Q: A phenylalanine on one of the target's helices sits among several side chains of a nanobody binder. The target is a transcription initiation protein from Microbacteriaceae: MTHYLISFPSEAMVLSEEDFAIVVDTSHDVVREMRDAGVLVFAGGIDEGTPPVRVGADNAVSTGTYPQTVGLTGGFTVIDVATREEAVQWAARVAAGCRCTQELRAFHPDDLSRP

The starting nanobody is: QVQLVESGGGSVQAGGSLRLSCAASGNTSSILAMGWFRQAPGKEREGVAALNVVDGTTYYADSVKGRFTVSLDNAKNTVYLQMNSLKPEDTALYYCAALTSGPDSDESPGFFSIYWGQGTQVTVSA

Computed backbone of the complex, before any changes:
């Protein structure tokens, strides 16, 4: 079992007028499918109305992101599945539900991060 | 939360023009796309036009393509629908909608929320 990150940035969202009206429902449906299959760890959209900050070890807070992560927006999903082939299949379902191609990344196994 | 207020509806003769406006307020920085929808009596609501805020891409229903133009004034957070060469078939209640990133509430997980205006009537007489 491996955790996979499925994600898309908001700038990849280009929706027709037909998809616009339904994407909330179709994306919720795929999240429910993952939950019902027992593979969902987390799914959510970034609250882009709340600006990101950087927080230092001394609790210092500064506005903005690293230059490399200015595009860490949009939606994020974490799943737990046995194989990469299963993860690709779920990423494709998420892409269909969100009407947006998804990026897929694997996490290294880490027993400390498991409940 | 996002609030949407439409204006500019009215009555015109076939071949005429109207311009609809939709002013957005509230958490407008989360808006990914804005669009126009319409519903005629006894029919389902249908998409008319969409504008994707991030890259400016526009889409149009086949029935209005070439006649309607959607545009955005970012400084005013206002989307417009310019409707030219109007036909009696364009008669409907026109709604503005905004698609935003993230859920509107904590009740369910989700990537998106949608907000609707109250609608503005467009009537095109023969």
């Amino acid at each position: 079992m491996t955790h996979y990150l499925i994600s898309f940035p908001s700038e990849a969202m280009v929706l027709s007028e037909e998809d616009f009206a339904i994407v909330v429902d179709t994306s919720h449906d795929v999240v429910r499918e993952m939950r019902d299959a027992g593979v969902l760890v987390f799914a959510g959209g970034i609250d882009e109305g709340t600006p990101p900050v950087r927080v230092g070890a001394d609790n210092a807070v500064s506005t903005g992101t690293y230059p490399q992560t200015v595009g860490l927006t949009g939606g994020f999903t974490v799943i737990d599945v046995a194989t990469r082939e299963e993860a690709v299949q779920w990423a494709a379902r998420v892409a269909a539900g969100c009407r947006c191609t998804q990026e897929l990344r694997a996490f290294h196994p880490d027993d400390l991060s498991r409940p | 939360q996002v609030q949407l207020v439409e204006s500019g509806g009215g009555s015109v003769q076939a071949g005429g023009s109207l311009r609809l406006s939709c002013a957005a307020s509230g958490n407008t920085s989360s808006i990914l796309a804005m669009g126009w929808f319409r519903q005629a009596p006894g029919k389902e609501r249908e998409g008319v036009a969409a504008l994707n805020v991030v890259d400016g891409t526009t889409y149009y229903a086949d029935s209005v393509k070439g006649r309607f133009t959607v545009s955005l004034d970012n400084a005013k957070n206002t989307v417009y629908l310019q409707m030219n060469s109007l036909k009696p078939e364009d008669t409907a209640l026109y709604y503005c909608a905004a698609l935003t990133s993230g859920p509107d509430s904590d009740e369910s997980p989700g990537f998106f929320s949608i907000y609707w205006g109250q609608g503005t009537q467009v009537t095109v007489s023969a």

How do they meet?

A: All structures and binding effects here are computed, not measured. Numbering runs sequentially along each chain, with no antibody scheme. That residue is target Phe20, surrounded by binder Ala33, Phe37, Ala97, Leu99 and Ile114. The binder's CDR2 loop lies along target Val14 to Glu17, while CDR3 reaches target Phe8 and Cys98. Each variant edits the reference, the best binder so far, and is compared with it.

Q: Binder Leu99 touches target Phe20 and Val23, and binder Phe112 touches target Phe8, Met13, Val23, Ser27 and Cys98. Should I expect Leu99→Ile + Phe112→Tyr to boost binding?

A: No, expect no real change, so the reference stays. Ile99 trades target Val23 for Leu15, while Tyr112 keeps the ring's contacts and hydrogen-bonds to the target's Cys98 backbone. These conservative edits seem tolerated.

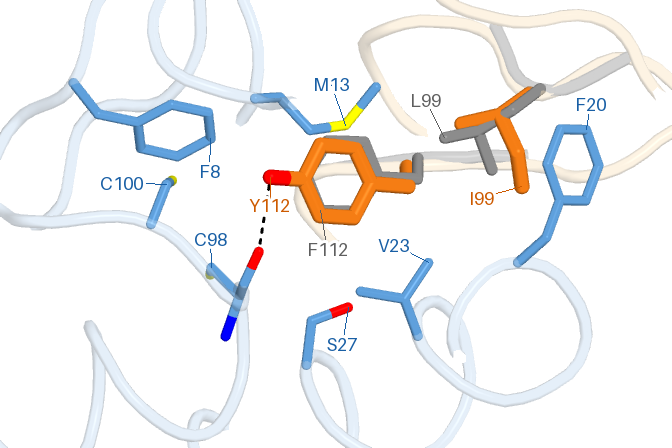
Leu99→Ile + Phe112→Tyr near target Phe8, Phe20 and Cys98, with old side chains gray, new ones orange and target residues blue. Dashes in these pictures mark polar contacts in a single prediction; the text counts only contacts that most of the models share.

Q: Binder Tyr59 lies along target Val14, Leu15 and Ser16. Is binding impaired by Tyr59→Trp + Leu99→Gly?

A: Yes, severely, according to the prediction. Trp59 shifts to target Ser16 and Glu17, Gly99 hardly reaches target Phe20, and binder Asn52 loses its hydrogen bond to the target's Leu15 backbone. Lost hydrophobic packing and a disturbed CDR2 could both contribute.

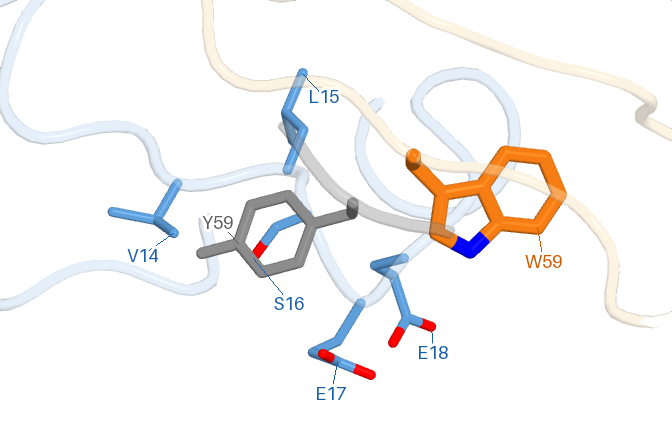
Tyr59→Trp beside target Val14 through Glu18.

Q: At those same two aromatic positions, in which direction does Tyr59→Leu + Phe112→Gln push binding?

A: Sharply downward, as modelled. Leu59 only grazes the target, and Gln112 touches target Met13 and hydrogen-bonds to Ser27. A polar amide may suit this largely hydrophobic patch poorly, though losing the ring at 59 could matter too.

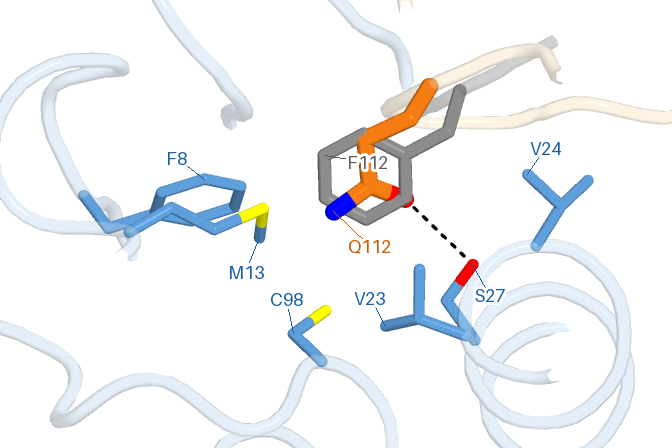
Phe112→Gln among target Phe8, Met13 and Ser27.

Q: Binder Gly110 makes a backbone hydrogen bond with target Gly45, and binder Phe111 nestles among target Phe8, Val31, Ala43, Gly44, Gly75 and Cys98. Tighter or looser binding after Gly110→Lys + Phe111→His + Phe112→Tyr?

A: Looser, in the prediction. Lys110 keeps the backbone bond, but His111 retains only target Gly75 and Cys98, adding a hydrogen bond to Thr77. Since Tyr112 appears tolerated, suspicion falls on the other two edits.

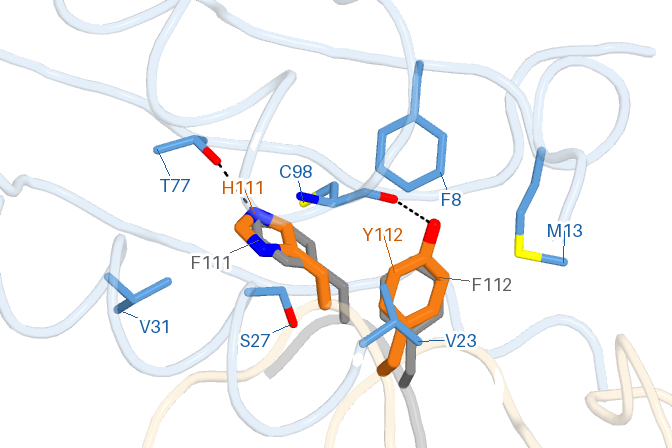
Phe111→His + Phe112→Tyr near target Phe8, Thr77 and Cys98.

Q: Binder Leu32, in CDR1, brushes target Ser10 and Glu48. How would you describe the impact of Leu32→Lys + Phe111→Gln on binding?

A: Strongly negative, the prediction says. Lys32 gains a salt bridge with target Glu48, but Gln111, while bonding to target Thr77, loses Val31, Ala43 and Gly44. The new polar contacts probably cannot replace the phenyl ring's packing.

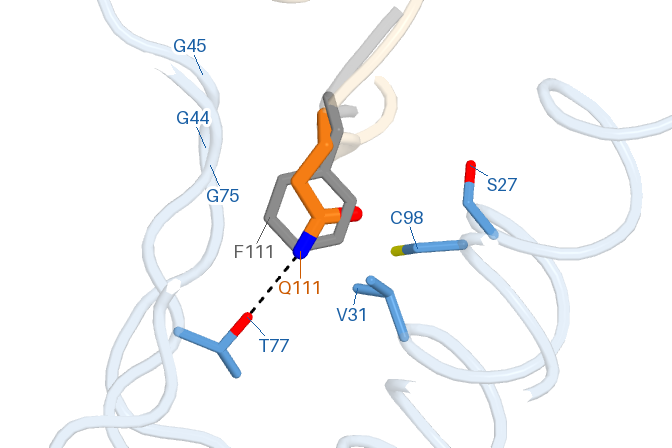
Phe111→Gln near target Val31, Gly75 and Thr77.

Q: Binder Val54 rests against target Glu11, and binder Ser101 skims target Ile46 and Glu48. Does Val54→Tyr + Ser101→Arg hurt binding?

A: No, predicted binding is essentially unchanged, and the starting design remains the reference. Tyr54 still meets target Glu11, and Arg101 forms a salt bridge with target Glu48. Such a bridge may only just repay the cost of shedding water.

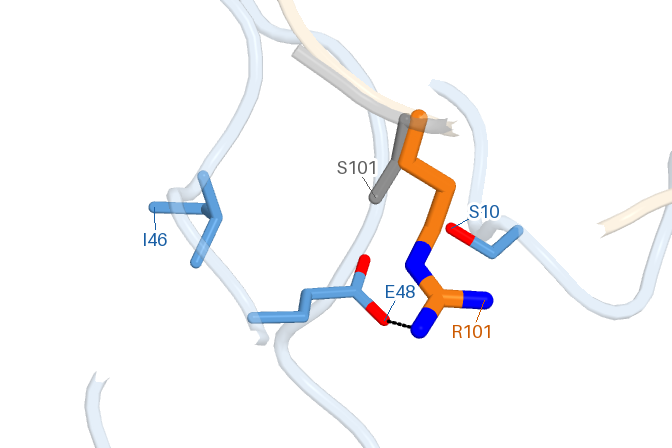
Ser101→Arg beside target Ser10, Ile46 and Glu48.

Q: Binder Thr100 has no stable target contact, unlike Tyr59 along target Val14 to Ser16. Should I expect Tyr59→Phe + Thr100→Val to boost binding?

A: Yes, a boost is predicted, and this variant becomes the reference. Phe59 keeps the same partners and Val100 gains none, so the contacts don't explain the improvement.

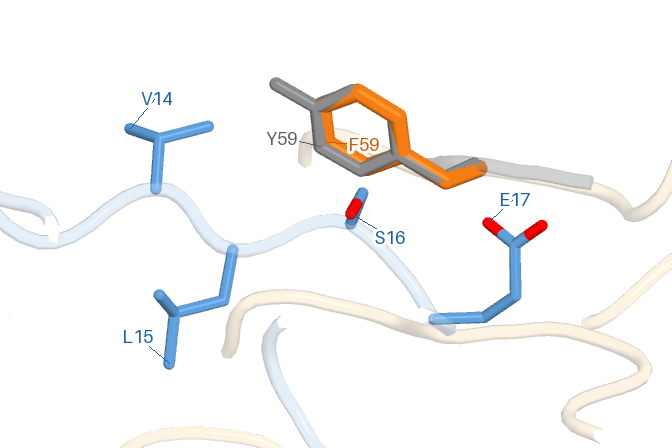
Tyr59→Phe along target Val14, Leu15 and Ser16.

Q: Binder Thr57 touches target Val14, and binder Gly110 now lightly meets target His28, Gly44 and Gly45. Is binding impaired by Thr57→Asn + Gly110→Leu?

A: Yes, expect it to be badly impaired. Leu110 reaches target His28 and Val31, but binder Asn57 and Asn52 both lose target Val14. CDR2 may be loosened, or CDR3 may need glycine's flexibility.

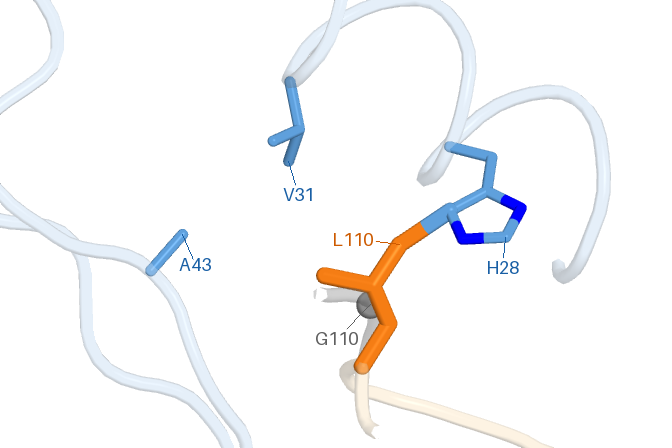
Gly110→Leu near target His28, Val31 and Ala43.

Q: Binder Ser101 now rests on target Glu48, with binder Phe112 still in its hydrophobic patch. In which direction does Ser101→Asp + Phe112→Met push binding?

A: Downward, as computed. Asp101 hydrogen-bonds to target Ser10 but brings a negative charge close to Glu48, so repulsion is plausible. Met112 touches target Met13, Val23 and Val24; its share of the effect is unclear.

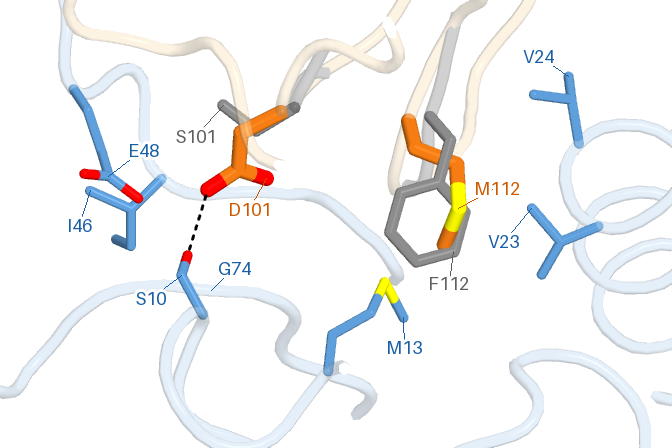
Ser101→Asp + Phe112→Met near target Ser10, Met13 and Glu48.

Q: Binder Gly35 just reaches target Phe20, which binder Leu99 presses against. Tighter or looser binding after Gly35→Ser + Leu99→Tyr?

A: Much looser, by prediction. No reliable bound arrangement emerges, so there are no contacts to read. Both side chains grow, perhaps crowding target Phe20.

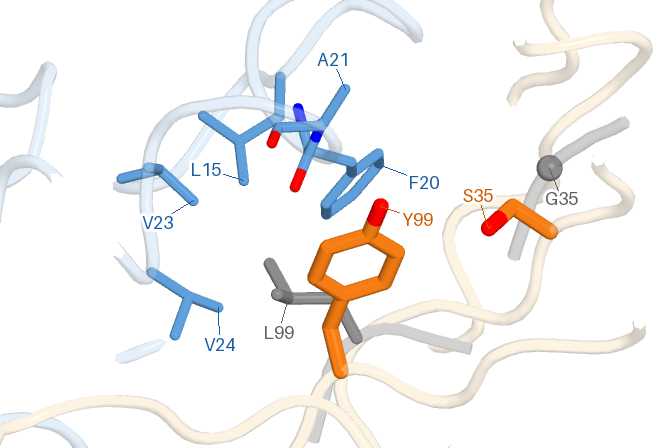
Gly35→Ser + Leu99→Tyr with target Leu15, Phe20 and Val23.

Q: Binder Ser29 grazes target Glu48 and Gly49, binder Leu32 grazes target Ser10, and binder Asn52 holds target Val14 and Leu15. How would you describe the impact of Ser29→Lys + Leu32→Gly + Asn52→Ala?

A: Negligible, in the prediction, so the reference stays. Lys29 and Gly32 make only glancing contacts. Ala52 keeps target Val14 but loses the Leu15 hydrogen bond, which may be dispensable or offset by new CDR1 bonds to target Asp47 and Glu48.

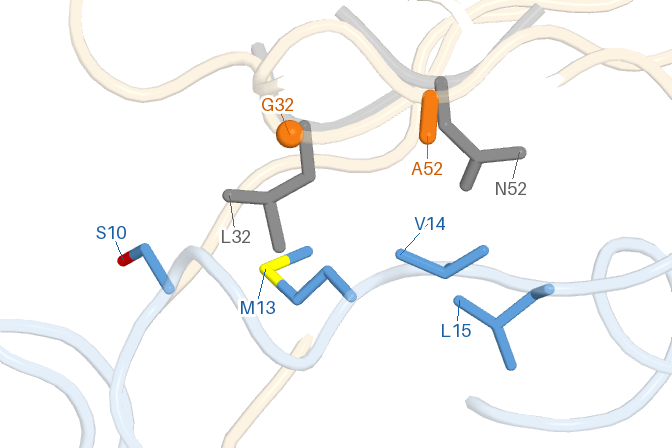
Leu32→Gly + Asn52→Ala near target Ser10, Val14 and Leu15.

Q: Binder Ala97 touches target Phe20, while binder Val54 and Phe59 meet target Glu11 and Val14 to Ser16, respectively. Does Val54→Leu + Phe59→Tyr + Ala97→Gln hurt binding?

A: Yes, it greatly hurts predicted binding, leaving the binder's placement uncertain. The starting design accommodates Tyr59, and position 54 has tolerated a larger residue, so crowding by Gln97 is the leading guess.

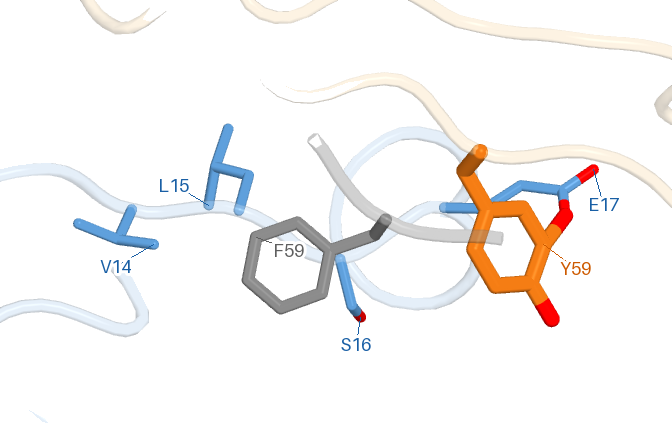
Phe59→Tyr with target Val14 through Glu17.

Q: Binder Leu32 and Gly110 have only their light contacts, around target Ser10 and His28 respectively. Should I expect Leu32→Asp + Gly110→Leu to boost binding?

A: No, expect a steep decline. The modelled complex is too uncertain to interpret. Leu110 appears in a second poor variant, though Asp32 might also be repelled by target Glu48.

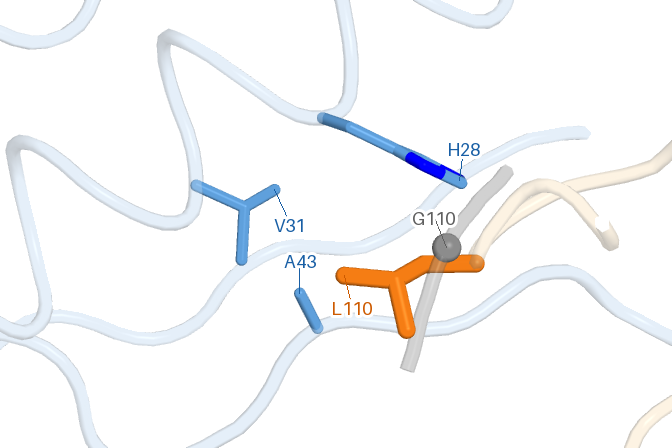
Gly110→Leu with target His28, Val31 and Ala43.

Q: Binder Asp55 brushes target Val14, while binder Ser101 and Pro109 touch target Glu48 and Ala43, respectively. Is binding impaired by Asp55→Leu + Ser101→Asn + Pro109→Phe?

A: Not at all; predicted binding is enhanced, and this becomes the reference. Leu55 meets target Glu11, and Phe109 meets target Arg32. Asn101 hydrogen-bonds to target Glu48 and the backbones of Ile46 and Gly74. Those bonds, added packing or one less negative charge beside an acidic surface could each help.

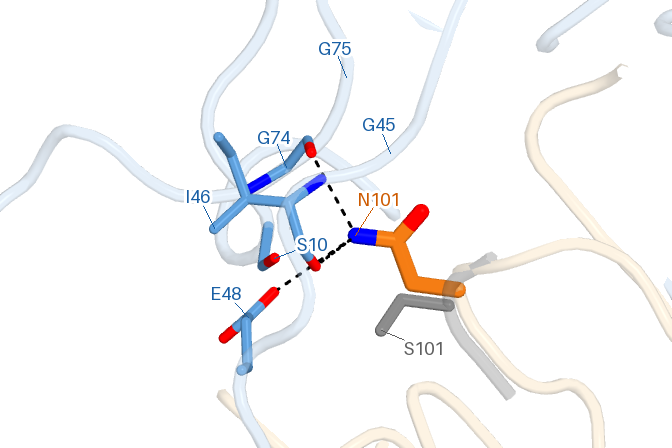
Ser101→Asn among target Ile46, Glu48 and Gly74.

Q: Binder Ser29 still skims target Glu48 and Gly49, and binder Phe112 touches target Phe8, Met13, Val23, Val24, Ser27 and Cys98. In which direction does Ser29→Lys + Phe112→Leu push binding?

A: Upward, as modelled, and both edits join the reference. Lys29 settles against target Glu48 and Gly49. Leu112 keeps only target Met13 and a backbone hydrogen bond to His28, so its contacts don't explain a gain. Charge attraction may help, although the earlier variant with Lys29 shows no benefit.

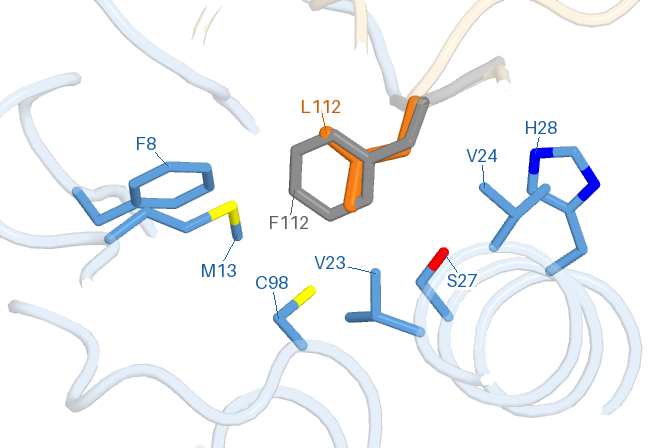
Phe112→Leu among target Phe8, Met13 and His28.

Q: Binder Leu32 now rests on target Ser10, and binder Phe109 on target Val31. Tighter or looser binding after Leu32→Val + Phe109→Trp?

A: Looser is the prediction. Both contacts persist and Trp109 adds target Ala43, but binder Asn52 shifts from target Val14 and Leu15 to Met13. The edits may nudge CDR2 out of position.

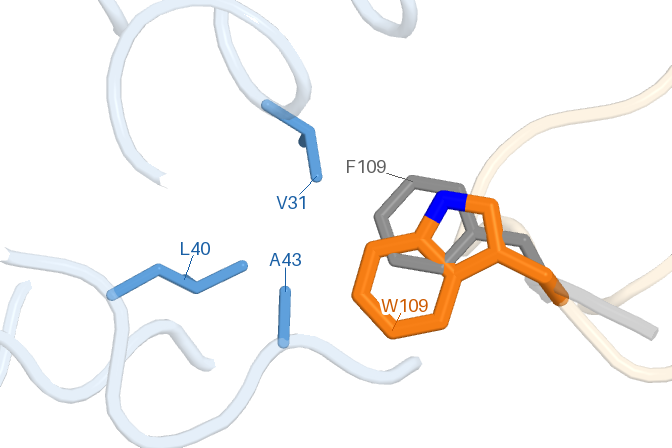
Phe109→Trp near target Val31, Leu40 and Ala43.

Q: Which design comes out best overall?

A: The one with this sequence: QVQLVESGGGSVQAGGSLRLSCAASGNTKSILAMGWFRQAPGKEREGVAALNVVLGTTFYADSVKGRFTVSLDNAKNTVYLQMNSLKPEDTALYYCAALVNGPDSDESFGFLSIYWGQGTQVTVSA

It carries Ser29→Lys + Asp55→Leu + Tyr59→Phe + Thr100→Val + Ser101→Asn + Pro109→Phe + Phe112→Leu. It is predicted to bind far better than the starting design, and its interface is modelled with confidence.

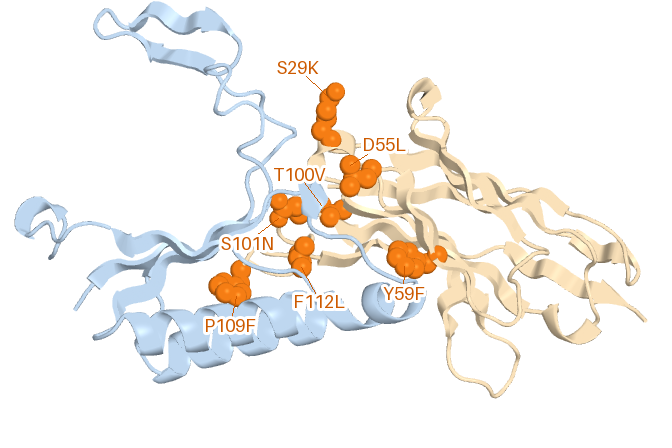
The final complex, with the target pale blue, the binder pale orange and side chains that differ from the start as orange spheres.

Q: What does this target want from a binder?

A: Every variant combines edits, so single-position preferences are inferences. The predictions favor a hydrophobic cradle for target Phe20: binder Phe37, Leu99 and Ile114, with small residues at 33, 35 and 97. They favor binder Phe111 against target Phe8 and Cys98, flanked by glycine at 110 and a hydrophobic residue at 112, where leucine suffices. Binder Phe59 suits target Val14 to Ser16. Around that core, they favor binder Leu55, Phe109, a neutral hydrogen-bonding Asn101, and Lys29 near target Glu48.

They argue against polar replacements for binder Phe111, glutamine at 112, bulk at 110, tryptophan at 59 or 109, negative charge near target Glu48, and either hollowing out or overfilling the cradle around target Phe20.